Client: My target is an RQC domain-containing protein from Methanobacterium: MPYMICKKCDVYYEIADENAEKDLKSCQCGSKMKYYEKLEDFLNSKERKTNGNSIPVIERLVIDYESAISRIILQCMLEIPIELGIKRFMLILNGKESPFITKYKLYKLKTYGMLSNYTEEQLRIIIDSIIENGFLKTEYKSEYEGSYLELTDKGKFFLNVGDNIEMGFLKKVIK

My starting binder is: QRFYMPEKDYESREEVIKAFEESIGDDKELRRILRETKRKSKDFNAKALSFVFQYILKLYNKQ

Where is the site?

Consultant: It spans the target's helical residues from V57 to Q75 and its loop from L109 to Y118. All structures and outcomes here are computed, and none has been measured.

Client: For the first step, would changing the binder's E to V at position 36, K to E at 47 and Y to N at 55 tighten its hold?

Consultant: No, the predicted hold is far weaker, with no reliable pose. Originally, binder K47 hydrogen-bonds to the backbone of target Y112, and binder Y55 hydrogen-bonds to and lies against target R71. Glutamate cannot donate that backbone bond, and asparagine may be too short.

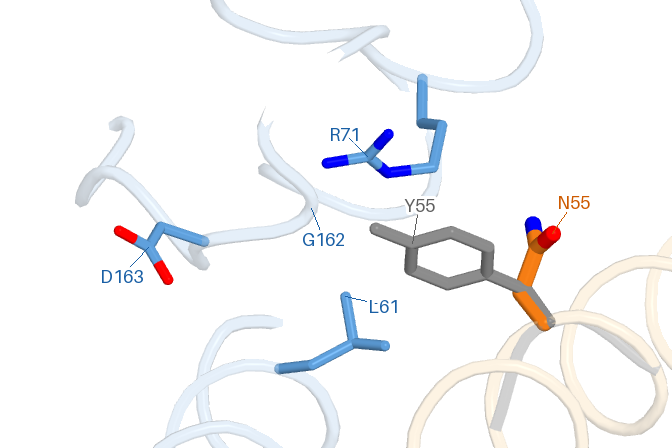
Y to N at position 55, overlaid on the earlier pose near target L61 and R71, with the old side chain gray, the new orange and target residues blue. The close-ups each come from a single predicted structure, whose polar contacts are dashed; the text counts only contacts that most of the models share.

Client: What do F to Y at position 44, V to A at 52 and L to R at 59 do to affinity?

Consultant: They lower predicted affinity sharply, leaving no dependable pose. Binder F44 sits against target Y65, A68 and I69, and binder L59 against target L61 and G162. Added polarity may suit these surfaces poorly.

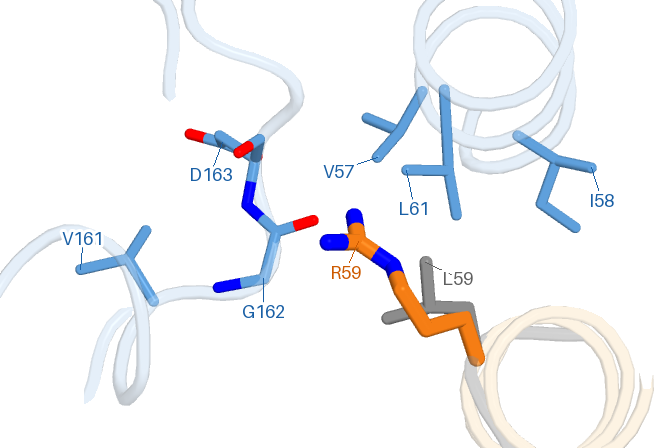
L to R at position 59, overlaid on the earlier pose near target L61 and G162.

Client: Which way does binding move with E to M at position 36, A to F at 48 and Q to N at 63?

Consultant: Steeply downward in the prediction, with no convincing pose. Binder E36 and Q63 only graze the target, but binder A48 rests on target M114, where a ring may not fit.

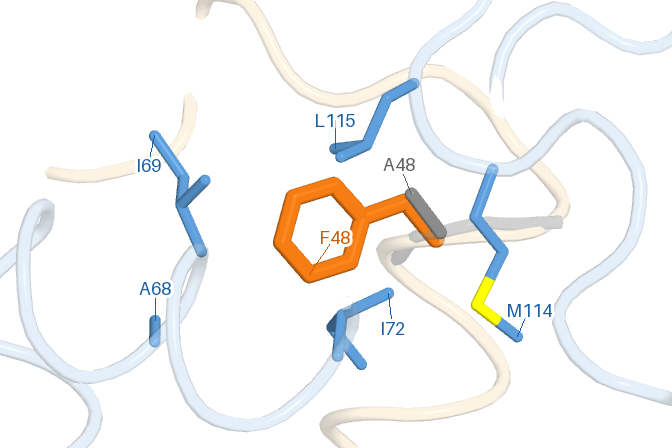
A to F at position 48, near target I72 and M114.

Client: Do E to H at position 29, E to D at 36 and A to D at 48 help, or are they a liability?

Consultant: Together they are a large predicted liability, and the pose becomes uncertain. Removing binder E29 should ease repulsion from target E59, but aspartate at 48 would put a charge against the target's oily M114.

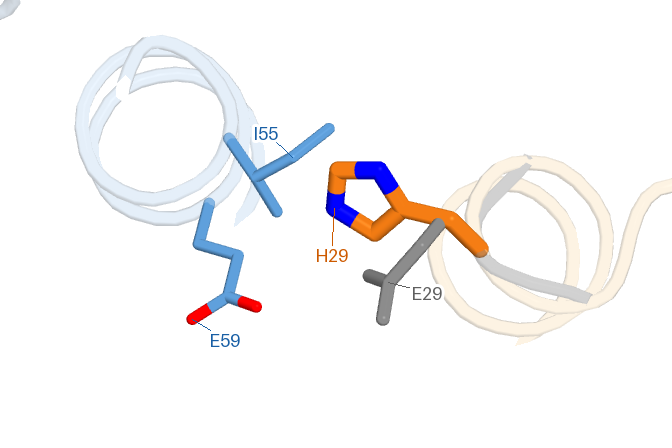
E to H at position 29, overlaid on the earlier pose near target E59.

Client: Would ordering K to R at position 40, A to E at 48 and Y to F at 55 give me a better binder?

Consultant: No, a far worse one is expected, without a trustworthy pose. Binder K40 has little contact to lose. Position 55 gives up its hydrogen bond to target R71, and position 48 again brings charge toward target M114.

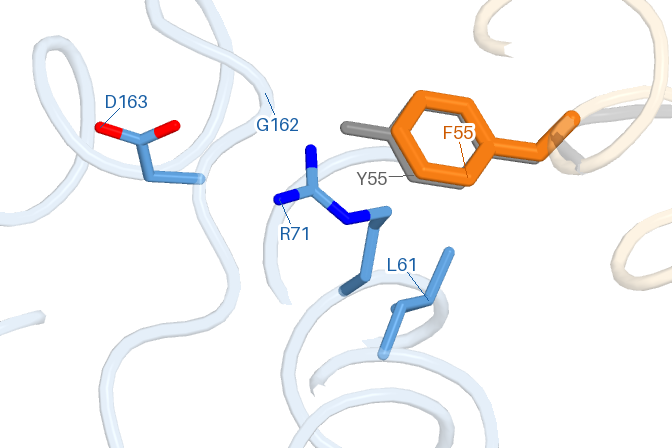
Y to F at position 55, overlaid on the earlier pose near target R71 and G162.

Client: Would it hold more firmly with K to R at position 40, A to D at 48 and Y to E at 55?

Consultant: No, far less firmly as modelled, again without a reliable pose. Glutamate could in principle pair with target R71, but it replaces a ring that lies there, and the aspartate at binder 48 remains a suspect.

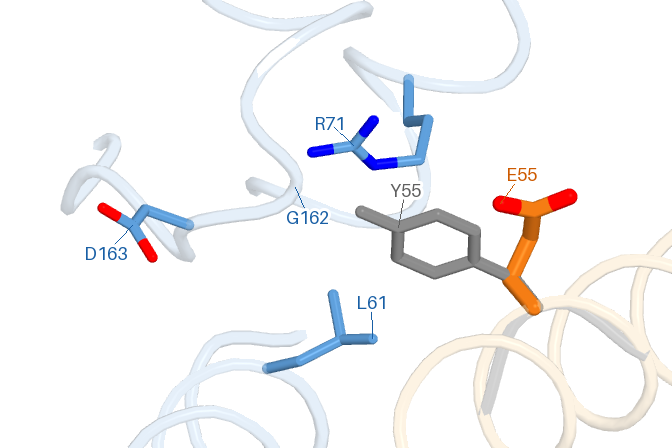
Y to E at position 55, overlaid on the earlier pose near target R71.

Client: Tell me what E to W at position 36, N to D at 45 and Q to I at 63 do to affinity.

Consultant: Predicted affinity falls greatly, and no clear pose emerges. Binder N45 hydrogen-bonds to target S116 and the backbone of G113 and M114. Aspartate lacks its donor group, though the bulky tryptophan could also be responsible.

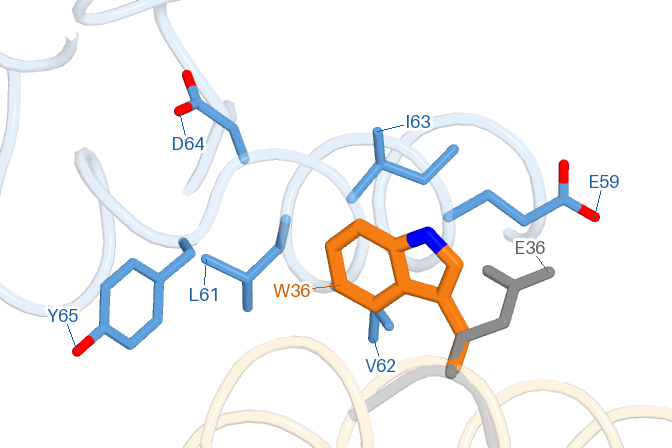
E to W at position 36, overlaid on the earlier pose near target V62 and Y65.

Client: Where does binding go with I to M at position 33, F to Y at 44 and Y to L at 60?

Consultant: Far downward in the prediction, with the pose unresolved. Binder I33 and Y60 both lean on target I58, so reshaping them may loosen that patch, while position 44 again brings a hydroxyl to a mostly nonpolar surface.

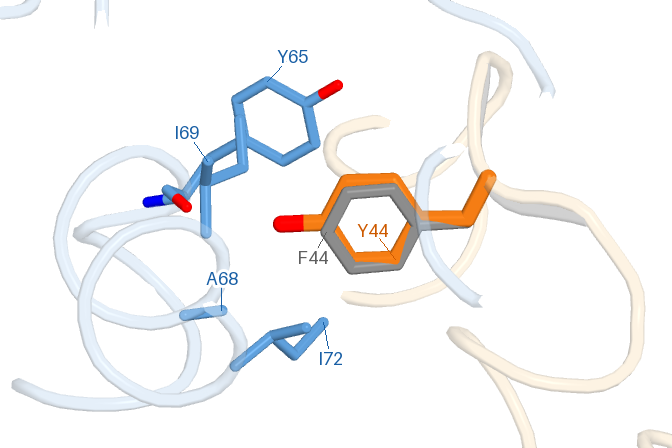
F to Y at position 44, overlaid on the earlier pose near target Y65, A68 and I69.

Client: Do R to A at position 32, Y to F at 55 and L to E at 59 help or hurt?

Consultant: They improve predicted binding, making this the best design so far. Binder 32 loses its salt bridge to target E59. Binder F55 lies against target R71 and G162 without the hydrogen bond, and binder E59 still touches target L61 and G162. The pose shifts, and binder K47 gains a bond to target K110's backbone. These contacts don't clearly explain the gain.

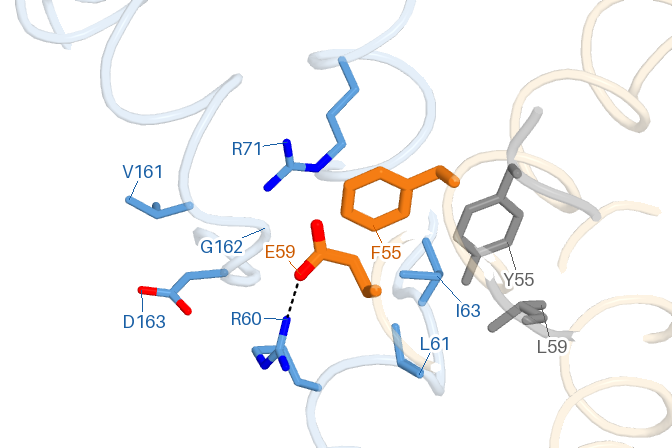
Y to F at position 55 and L to E at 59, near target L61, R71 and G162.

Client: Building on that, would A to R at position 32, S to L at 41 and E to Y at 59 give me a better binder?

Consultant: Yes, a far better one is predicted, and it becomes the best design so far. Binder R32 restores the salt bridge. Where serine made no lasting contact, binder L41 meets target I63, Y65 and A68. Binder Y59 moves onto target V57 and I58. The shifted pose loses some contacts, including the K110 bond, but binder F44 now reaches target I72. Broader hydrophobic burial plausibly helps, though no change is isolated.

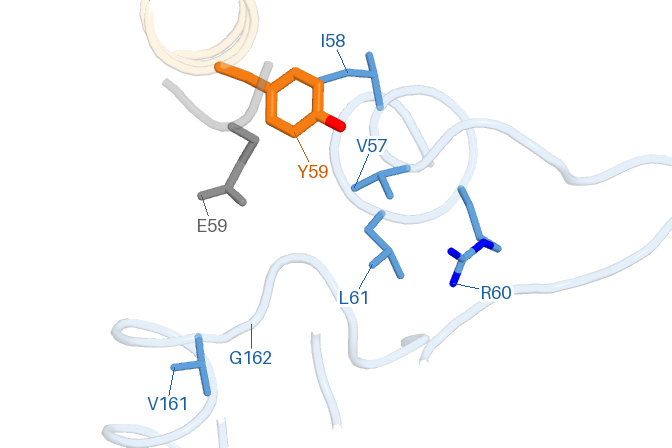
E to Y at position 59, near target V57 and I58.

Client: Would that design grip harder with T to S at position 37, F to L at 51 and Y to K at 60?

Consultant: No, its predicted grip is much weaker. Binder F51 spans target R71, I72, Q75 and M114, whereas leucine keeps only M114. Serine barely reaches target I63, and lysine leaves target I58. The pose shifts and the salt bridge goes, so lost packing is a likely cause.

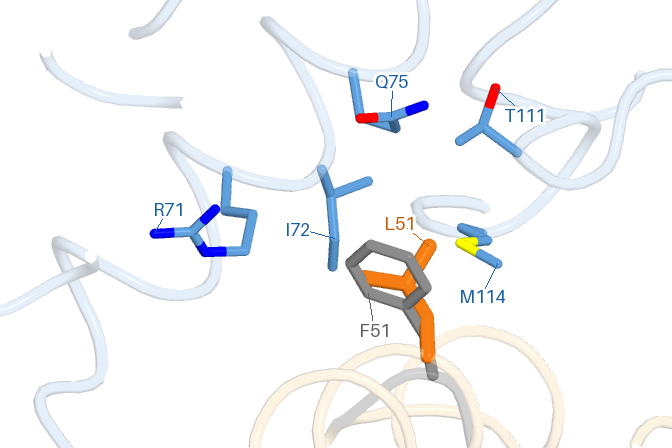
F to L at position 51, near target R71, I72, Q75 and M114.

Client: What happens to affinity with F to I at position 44, A to I at 48 and Y to S at 59?

Consultant: It drops heavily in the prediction, with no credible pose. The binder loses the rings covering target Y65 and I58, and isoleucine may crowd target M114 despite being nonpolar.

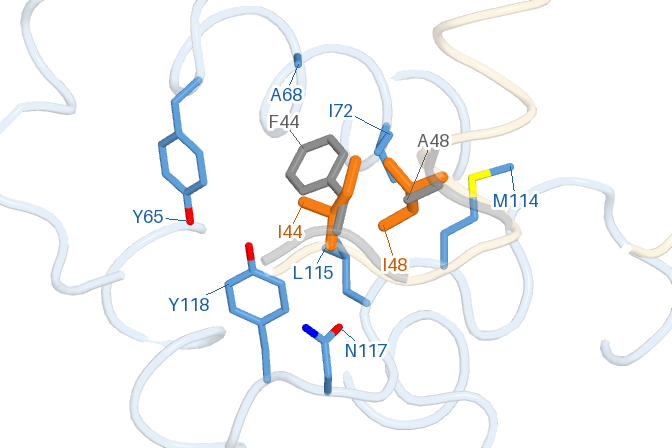
F to I at position 44 and A to I at 48, overlaid on the earlier pose near target Y65 and M114.

Client: Which direction does binding take with I to E at position 33, F to Q at 51 and F to Y at 55?

Consultant: Sharply downward, as computed. Binder 33 leaves target I58 for L61 and V62, bonding to the latter's backbone. Binder Q51 keeps only target M114, while Y55 still touches target R71. In the shifted pose, binder T37, K40 and L41 all lose target I63, which a new hydrogen bond apparently cannot repay.

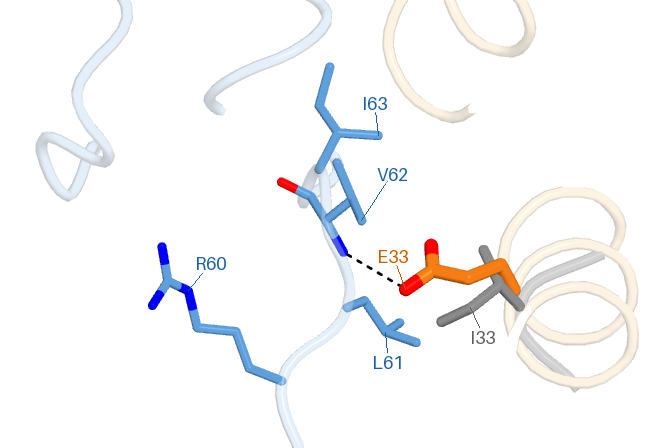
I to E at position 33, with the old binder overlaid on the new pose near target L61 and V62.

Client: Are K to H at position 40, L to I at 41 and Y to W at 60 an improvement or a liability?

Consultant: A severe predicted liability. Binder 40 trades target I63 for L61, isoleucine at 41 keeps only target Y65, and tryptophan loses target I58. The pose moves and the salt bridge breaks. Shape seems to matter as well as hydrophobicity.

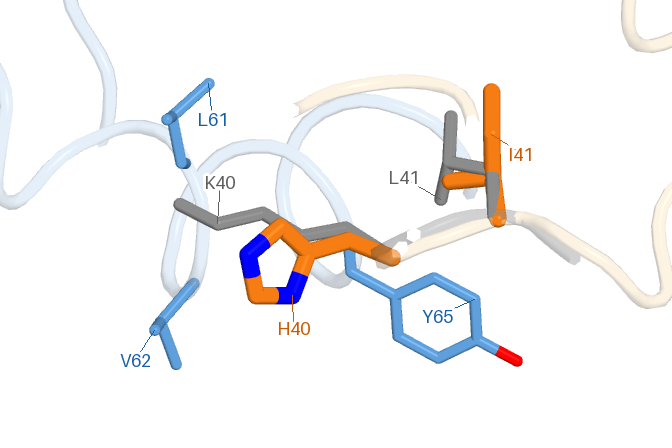
K to H at position 40 and L to I at 41, with the old binder overlaid on the new pose near target L61 and Y65.

Client: Would R to K at position 32, L to A at 41 and D to G at 43 be a better order?

Consultant: No, the expected binder is far worse. The pose shifts, lysine misses target E59, and alanine only brushes target Y65, giving up leucine's wider contact. Binder 43 keeps its bond to target N117, which uses the binder's backbone.

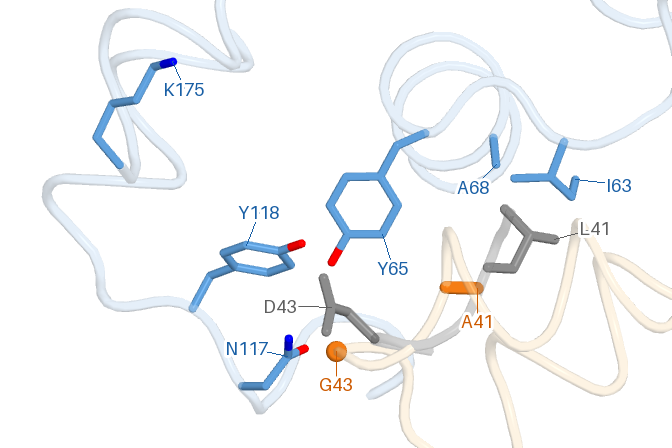
L to A at position 41 and D to G at 43, near target Y65 and N117.

Client: Would R to K at position 32, A to E at 48 and V to L at 52 hold the target more firmly?

Consultant: No, far less firmly in the prediction, with no dependable pose. Binder V52 only skims target V62, I63 and A68, yet leucine could crowd them. Glutamate beside target M114 is again suspect.

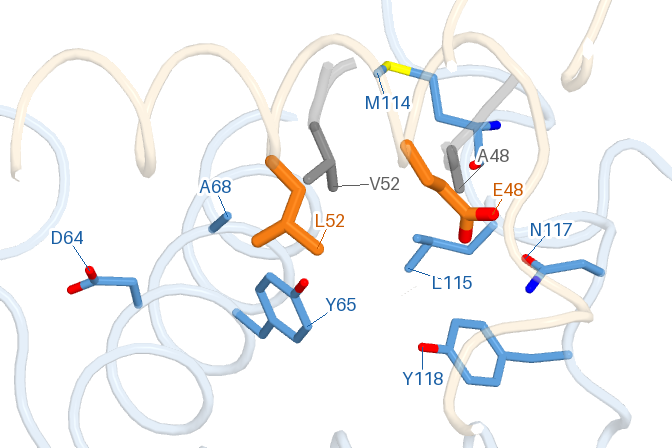
A to E at position 48 and V to L at 52, near target A68 and M114.

Client: What do R to K at position 32, D to H at 43 and I to F at 56 do to affinity?

Consultant: They lower predicted affinity. The salt bridge and the N117 bond both survive, but binder 56 trades target I58 and I63 for V62. Binder L41 loses I63 and binder Y59 loses I58. Despite gains at target K110 and G162, the ring may disturb the packing.

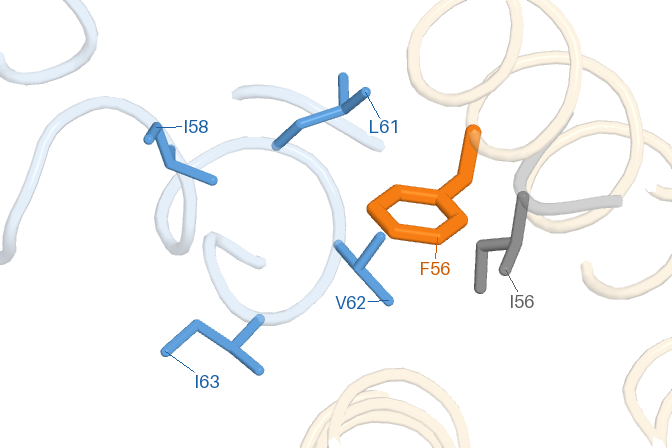
I to F at position 56, near target I58, V62 and I63.

Client: Which design is best overall?

Consultant: The one from step ten, predicted to bind far better than the start, with a confident interface. Its net changes are S to L at position 41, Y to F at 55 and L to Y at 59: QRFYMPEKDYESREEVIKAFEESIGDDKELRRILRETKRKLKDFNAKALSFVFQFILKYYNKQ

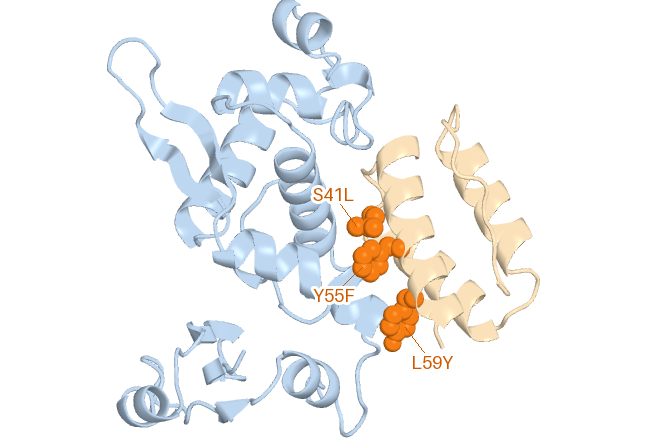
The final complex, with the target pale blue, the binder pale orange and side chains that differ from the start as orange spheres.

Client: What does this target want from a binder?

Consultant: The predictions favor close hydrophobic packing, though the changes come in groups, so each preference is an inference. Binder I33, I56, Y59 and Y60 cover target I58, and binder T37, K40 and L41 meet target I63. Phenylalanines at 44, 51 and 55 cover the helix from target V62 to Q75. Binder N45 and K47 supply hydrogen bonds to the target's loop. Binder R32 pairs with target E59, although one improved design lacks that bridge.

The predictions also favor keeping alanine at 48, since every variant with a larger or charged residue there loses its pose. They argue against shrinking binder 41 or 51, replacing F44, or adding bulk at 56.